Student: The target is phenol hydroxylase from Gammaproteobacteria: MGQRQTHDCYVHVTNRRADGFVEFDFSFGDADLYIEMILPEAAFEEFCTHNDAARISPEQAARWEAERQKWREGGL

The starting minibinder is: SPLSKRERRILKRILRLLREVMKENGVSSSIIDAIIESIERRVEEAENPKEVAIIRVLKLIRLLKRISNNPKLEEVEKELRKFINS

Tutor: All structures and effects on binding here are computed predictions, not measurements.

Student: What happens on changing the binder's glutamate 45 to serine?

Tutor: Glu45, in the second helix, forms a salt bridge with target Arg17. Predicted affinity decreases without it. Serine makes no steady contact, probably because it lacks both the charge and the reach.

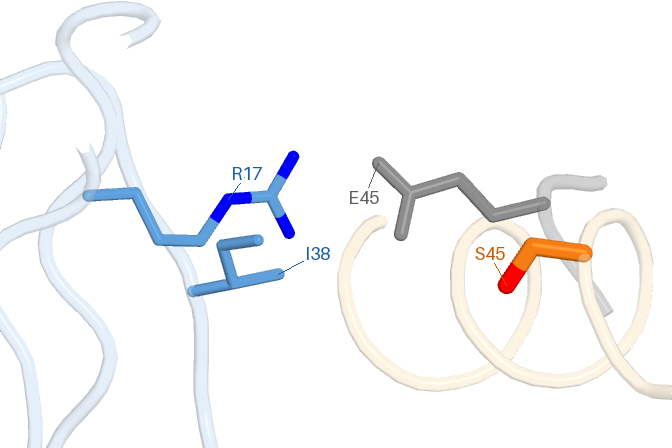
Glutamate 45 to serine near target Arg17 and Ile38, with the old side chain gray, the new one orange and target residues blue. In every panel, a dashed line is a polar contact in that particular model; the description keeps to bonds found in a majority of the models.

Student: And leucine 60 to tryptophan with arginine 66 to tyrosine?

Tutor: Both sit in the third helix, Leu60 against target Ile35 and Arg66 against target Leu33. The calculation strongly disfavors the pair. Those contacts persist and tryptophan adds target Phe26 and Phe28, but packing is lost along the second helix. Crowding is plausible, though neither mutation is isolated.

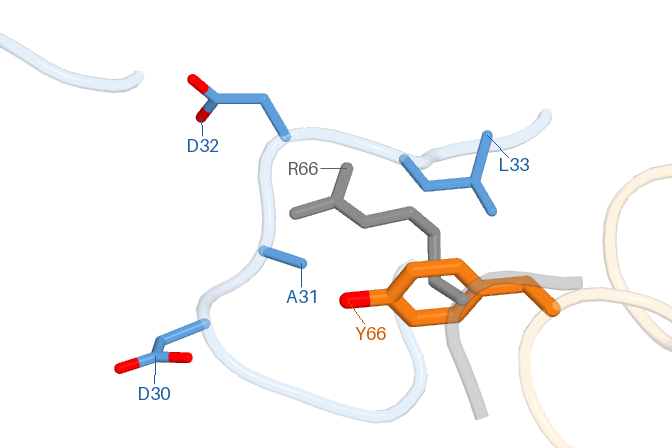
Arginine 66 to tyrosine beside target Asp30, Ala31, Asp32 and Leu33.

Student: How about isoleucine 31 to proline?

Tutor: Ile31, early in the second helix, nestles among target Phe26, Phe28, Phe47 and Asn51. Predicted binding is reduced. Proline touches only target His50 and Asn51, so leaving the aromatic cluster is the likely cost.

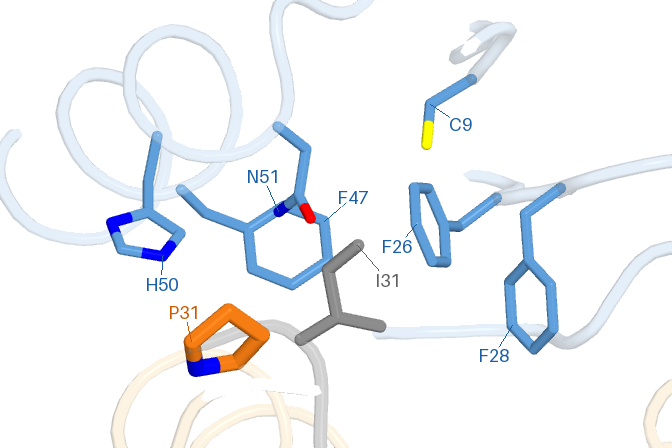
Isoleucine 31 to proline among target Phe26, Phe28, Phe47, His50 and Asn51.

Student: What about arginine 42 to lysine with glutamate 51 to arginine?

Tutor: Arg42, in the second helix, pairs with target Glu23 and touches target Ile38, close to the target's positive Arg17. Glu51, in the third, has no steady partner. Predicted affinity increases, making this the running best. Lysine keeps the salt bridge, while Arg51 reaches target Leu76. That added packing may help, but either mutation could be responsible.

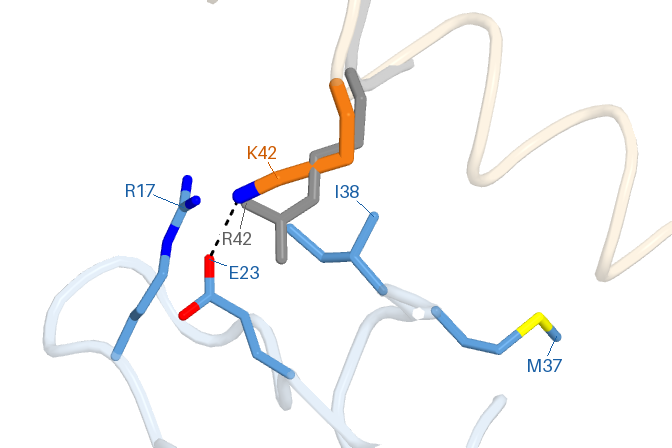
Arginine 42 to lysine near target Arg17, Glu23, Met37 and Ile38.

Student: From there, arginine 41 to leucine and leucine 60 to proline?

Tutor: Arg41 lies against target Phe21 and Ile38, and Leu60 against target Ile35. This design is expected to be a weaker binder. Leu41 misses Phe21. Proline still meets Ile35 but may distort the third helix, where Leu64 and Ile67 lose target Phe28.

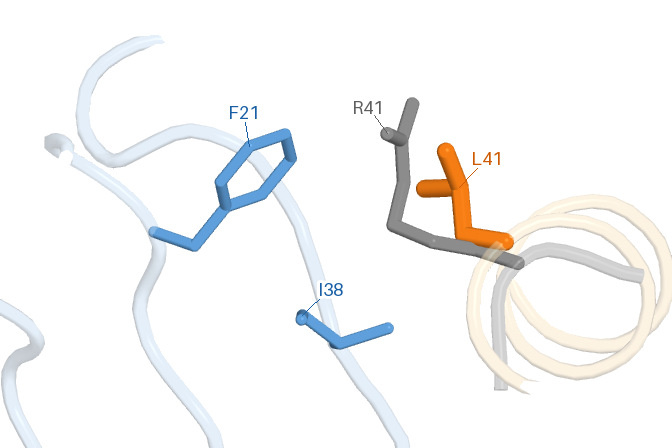
Arginine 41 to leucine beside target Phe21 and Ile38.

Student: Valine 52 to alanine with isoleucine 55 to leucine?

Tutor: In the third helix, Val52 has no lasting target contact, while Ile55 touches target Trp71 and Leu76. Predicted binding is essentially unchanged, so the running best stands. Ala52 also lacks a partner, and leucine appears to supply equivalent hydrophobic packing.

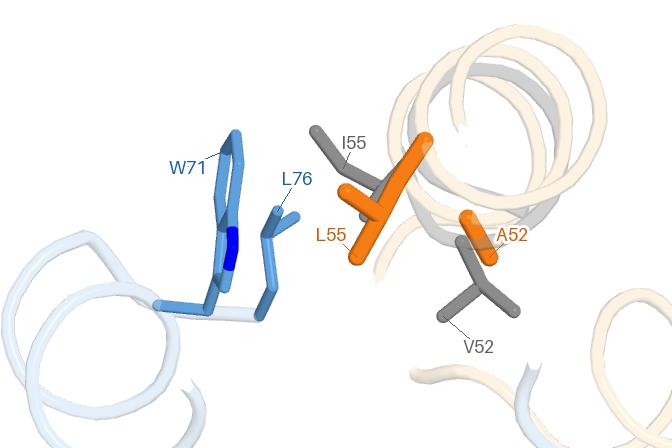
Isoleucine 55 to leucine and valine 52 to alanine, with target Trp71 and Leu76.

Student: What does serine 38 to threonine do?

Tutor: Ser38, midway along the second helix, rests on target Met37 and hydrogen-bonds to the backbone of target Ile38. The mutant is much less likely to bind, by the model. Threonine keeps both interactions and adds packing on Ile38, but binder Lys42 loses its contact there. The extra methyl may disturb a close fit, though the contacts hardly explain so large a drop.

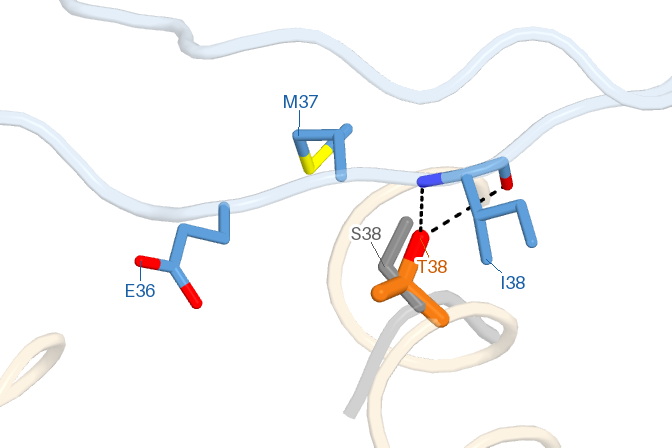
Serine 38 to threonine against target Glu36, Met37 and Ile38.

Student: And arginine 56 to lysine with leucine 63 to phenylalanine?

Tutor: Arg56 holds target Glu36 through packing, a salt bridge and a backbone hydrogen bond. Leu63 touches target Phe28 and Leu33. Predicted affinity stays about level, and the pair is not kept. Lysine retains only the salt bridge, while phenylalanine spreads to target Ser27, Ala31, Tyr34 and Ile35. A loss and a gain may cancel.

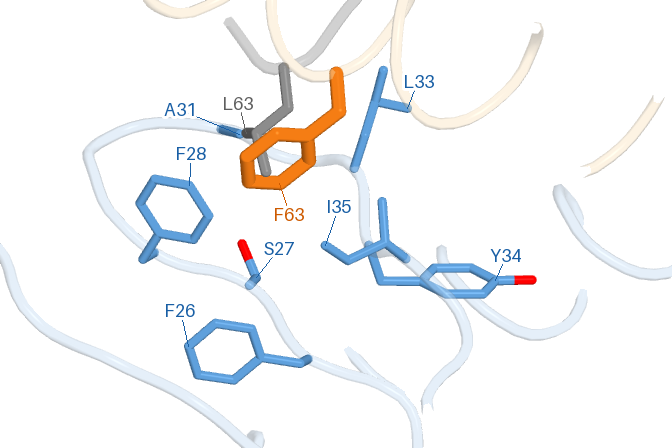
Leucine 63 to phenylalanine among target Phe28, Leu33, Tyr34, Ile35 and their neighbors.

Student: Serine 38 to asparagine with leucine 60 to proline?

Tutor: Ser38 contacts target Met37 and the Ile38 backbone, and Leu60 meets target Ile35. Predicted binding is greatly reduced. Proline still touches Ile35. Asparagine keeps the hydrogen bond but loses Met37, and binder Arg41 comes away from target Phe21 and Ile38. Both extra bulk and helix strain could contribute.

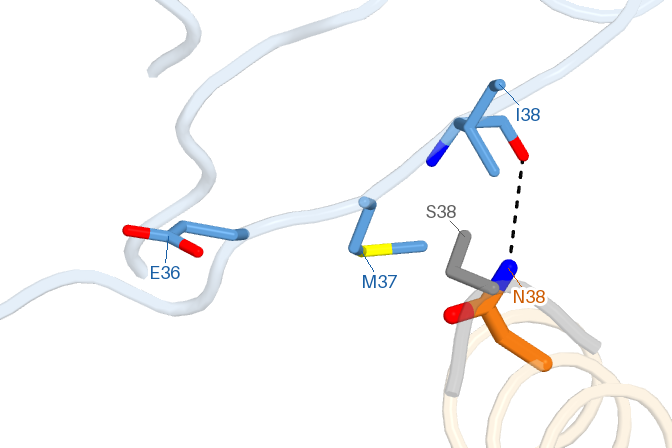
Serine 38 to asparagine beside target Glu36, Met37 and Ile38.

Student: What about lysine 59 to arginine?

Tutor: Lys59, in the third helix, pairs with target Glu36 and leans on target Trp71. The calculation has no real preference, so lysine stays. Arginine keeps Trp71 and trades the salt bridge for packing and a hydrogen bond with target Tyr34, apparently an even exchange.

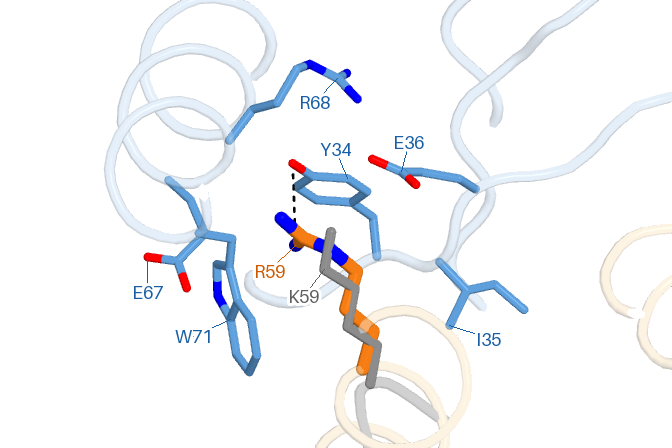
Lysine 59 to arginine near target Tyr34, Glu36 and Trp71.

Student: Serine 38 to lysine with glutamate 45 to isoleucine?

Tutor: Ser38 sits against target Met37 and the Ile38 backbone. Glu45 pairs with target Arg17, near the negative Glu23. A far weaker binder is expected. The model cannot place it reliably, so new contacts are unknown. Lysine probably needs too much room, and isoleucine cannot form the salt bridge.

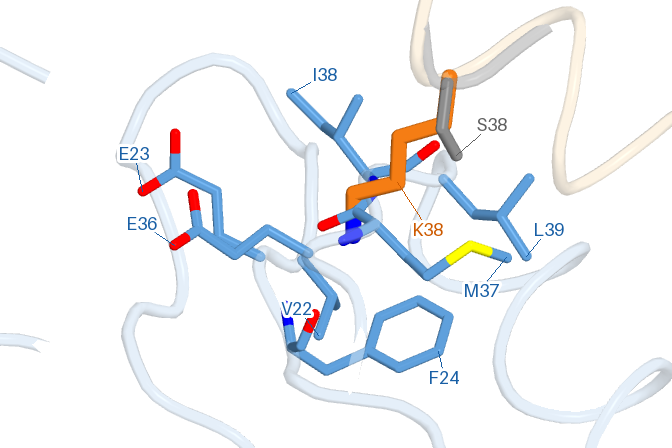
Serine 38 to lysine, laid onto the earlier design's pose, near target Glu23, Met37 and Ile38.

Student: How does isoleucine 55 to tyrosine fare?

Tutor: Ile55 packs against target Trp71 and Leu76. Predicted binding is improved, and this becomes the running best. Tyrosine keeps both partners and adds packing and a hydrogen bond with target Glu36, while binder Lys59 shifts from Glu36 to target Tyr34. A ring with a polar tip seems to suit this partly hydrophobic, partly charged patch.

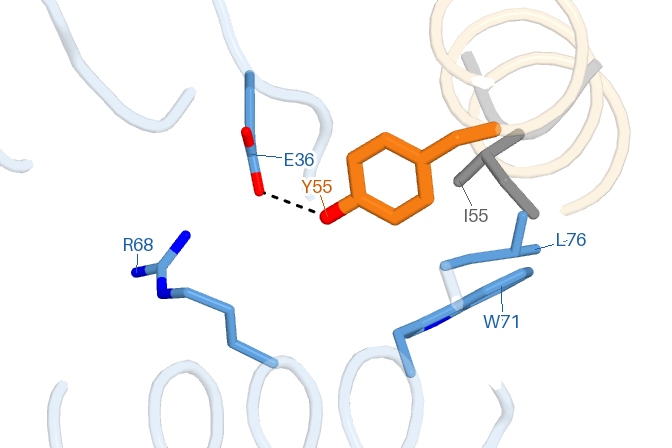
Isoleucine 55 to tyrosine among target Glu36, Arg68, Trp71 and Leu76.

Student: Then arginine 56 to glutamate with leucine 60 to asparagine?

Tutor: Arg56 binds the side chain and backbone of target Glu36, and Leu60 touches target Ile35. The calculation disfavors this design. Glu56 puts a negative charge beside Glu36, and Asn60 sets a polar group against Ile35. Either mismatch could account for it.

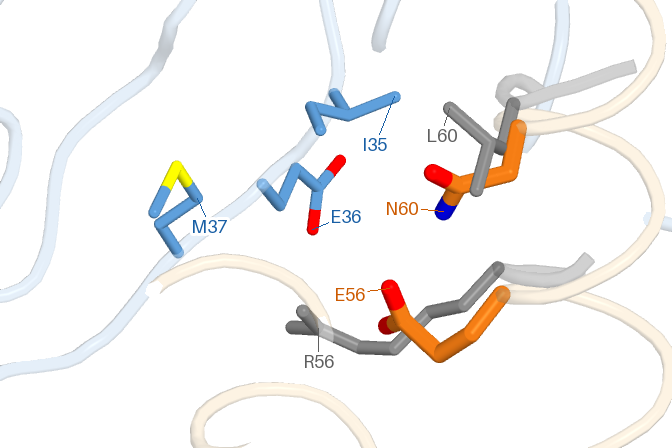
Arginine 56 to glutamate and leucine 60 to asparagine, by target Ile35, Glu36 and Met37.

Student: Isoleucine 31 to phenylalanine?

Tutor: In the running best, Ile31 touches target Phe26, Phe47 and Asn51. Predicted affinity decreases sharply. The ring keeps both phenylalanines but loses Asn51, as does binder Ser30, and binder Val27 and Ile35 leave target Phe28. Taken with the proline result, this suggests that the pocket needs isoleucine's shape as well as hydrophobicity.

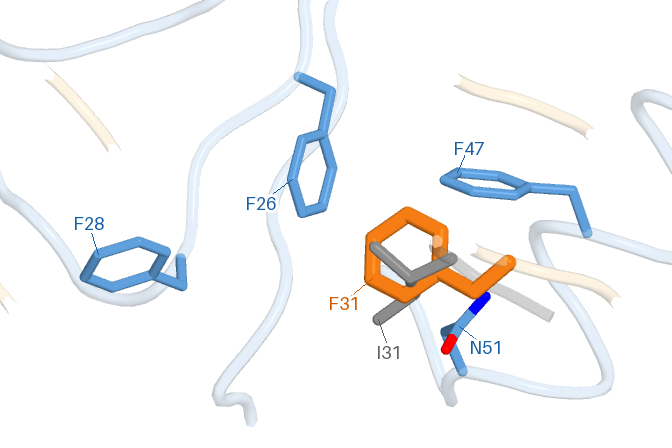
Isoleucine 31 to phenylalanine among target Phe26, Phe28, Phe47 and Asn51.

Student: Serine 38 to threonine with glutamate 45 to glutamine?

Tutor: Ser38 meets target Met37 and the Ile38 backbone, and Glu45 pairs with target Arg17. By the model, binding becomes far less likely. Threonine again adds packing on target Ile38 while binder neighbors lose theirs, and neutral glutamine finds no partner. Threonine alone causes a large drop, so glutamine's share is unclear.

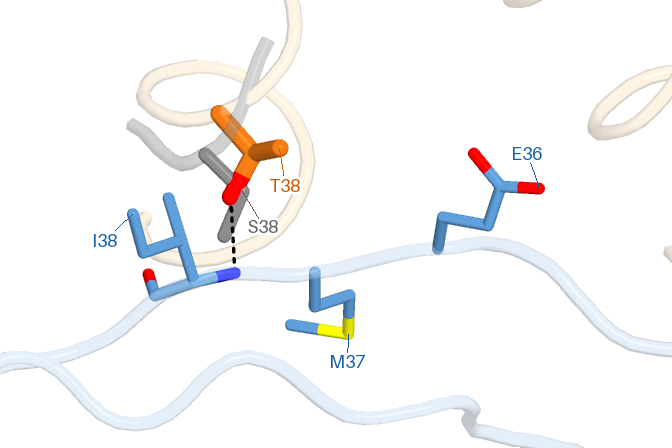
Serine 38 to threonine next to target Glu36, Met37 and Ile38.

Student: What about tyrosine 55 to histidine with arginine 62 to tyrosine?

Tutor: Tyr55 spans target Glu36, Trp71 and Leu76, and Arg62 also rests on Trp71. Predicted binding is reduced. Histidine keeps only Trp71, and Tyr62 merely grazes target Leu33. Thinner coverage of this patch is the likely cause.

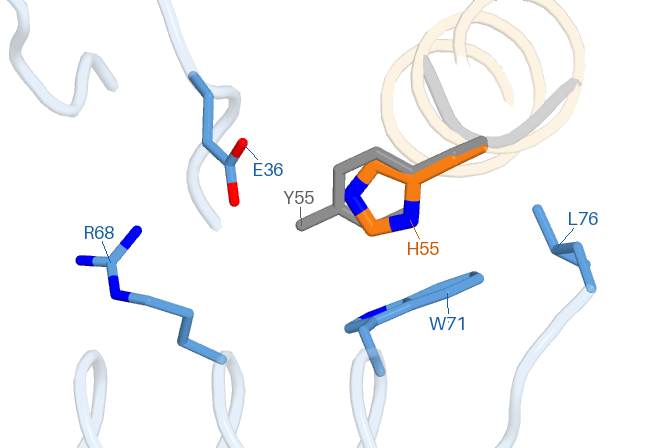
Tyrosine 55 to histidine near target Glu36, Arg68, Trp71 and Leu76.

Student: Isoleucine 35 to lysine with tyrosine 55 to isoleucine?

Tutor: The binder's Ile35, in the second helix, touches target Phe28, Ile35 and Met37, while Tyr55 reaches target Glu36, Trp71 and Leu76. The pair is expected to give a weaker binder. Lysine loses Phe28 but hydrogen-bonds to the Glu36 backbone, and Ile55 loses Glu36. Undoing the tyrosine gain may be explanation enough.

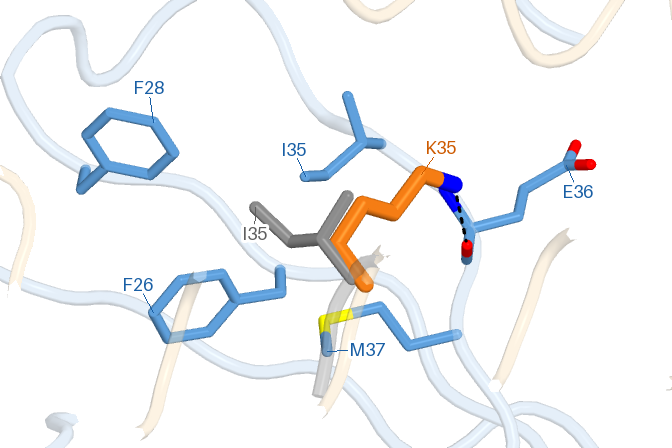
Isoleucine 35 to lysine among target Phe26, Phe28, Ile35, Glu36 and Met37.

Student: And isoleucine 35 to threonine with lysine 59 to leucine?

Tutor: Binder Ile35 contacts target Phe28, Ile35 and Met37. Lys59 lies against target Tyr34 and Trp71, hydrogen-bonding to Tyr34. Predicted affinity increases, giving a new running best. Threonine retains only target Ile35. Leucine packs against target Tyr34, Ile35 and Trp71, and binder Tyr55 picks up a hydrogen bond to Tyr34. Hydrophobic packing at 59 may help, but the mutations are not separated.

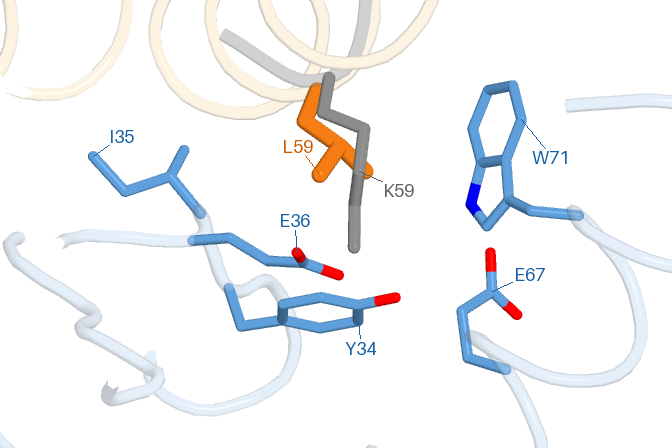
Lysine 59 to leucine among target Tyr34, Ile35, Glu36, Glu67 and Trp71.

Student: Which design is best overall?

Tutor: That one, with Thr35, Lys42, Arg51, Tyr55 and Leu59. Its interface is confidently modelled, and it is expected to be a much stronger binder than the start: SPLSKRERRILKRILRLLREVMKENGVSSSIIDATIESIERKVEEAENPKRVAIYRVLLLIRLLKRISNNPKLEEVEKELRKFINS

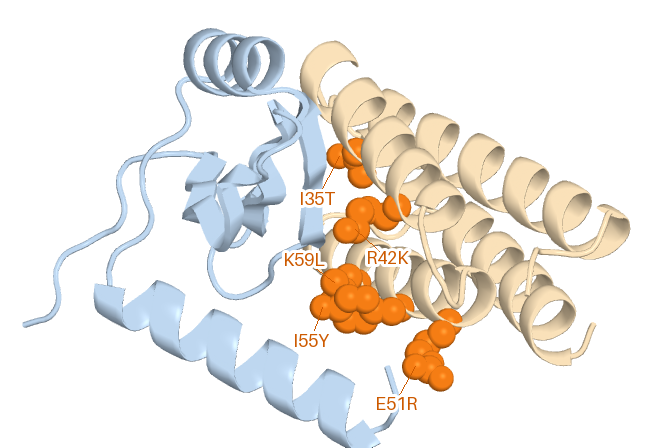
The final complex, with the target pale blue, the binder pale orange and side chains that differ from the start as orange spheres.

Student: So what does this target want from a binder?

Tutor: Along the binder's second helix, the predictions favor isoleucine at 31 among the target's phenylalanines, a small serine at 38 against the target's Ile38 backbone, and glutamate at 45 facing target Arg17. The best design also pairs a positive residue at 42 with target Glu23.

Along the third helix, they favor tyrosine at 55, linking target Glu36 to Trp71 and Leu76. Evidence from paired mutations supports a positive residue at 56 for Glu36 and leucines at 59 and 60 around target Ile35.

They disfavor proline or phenylalanine at 31, anything larger than serine at 38, and losing the charge at 45. Glutamate at 56 and proline, tryptophan or asparagine at 60 also look worth avoiding, though these appear only alongside other mutations.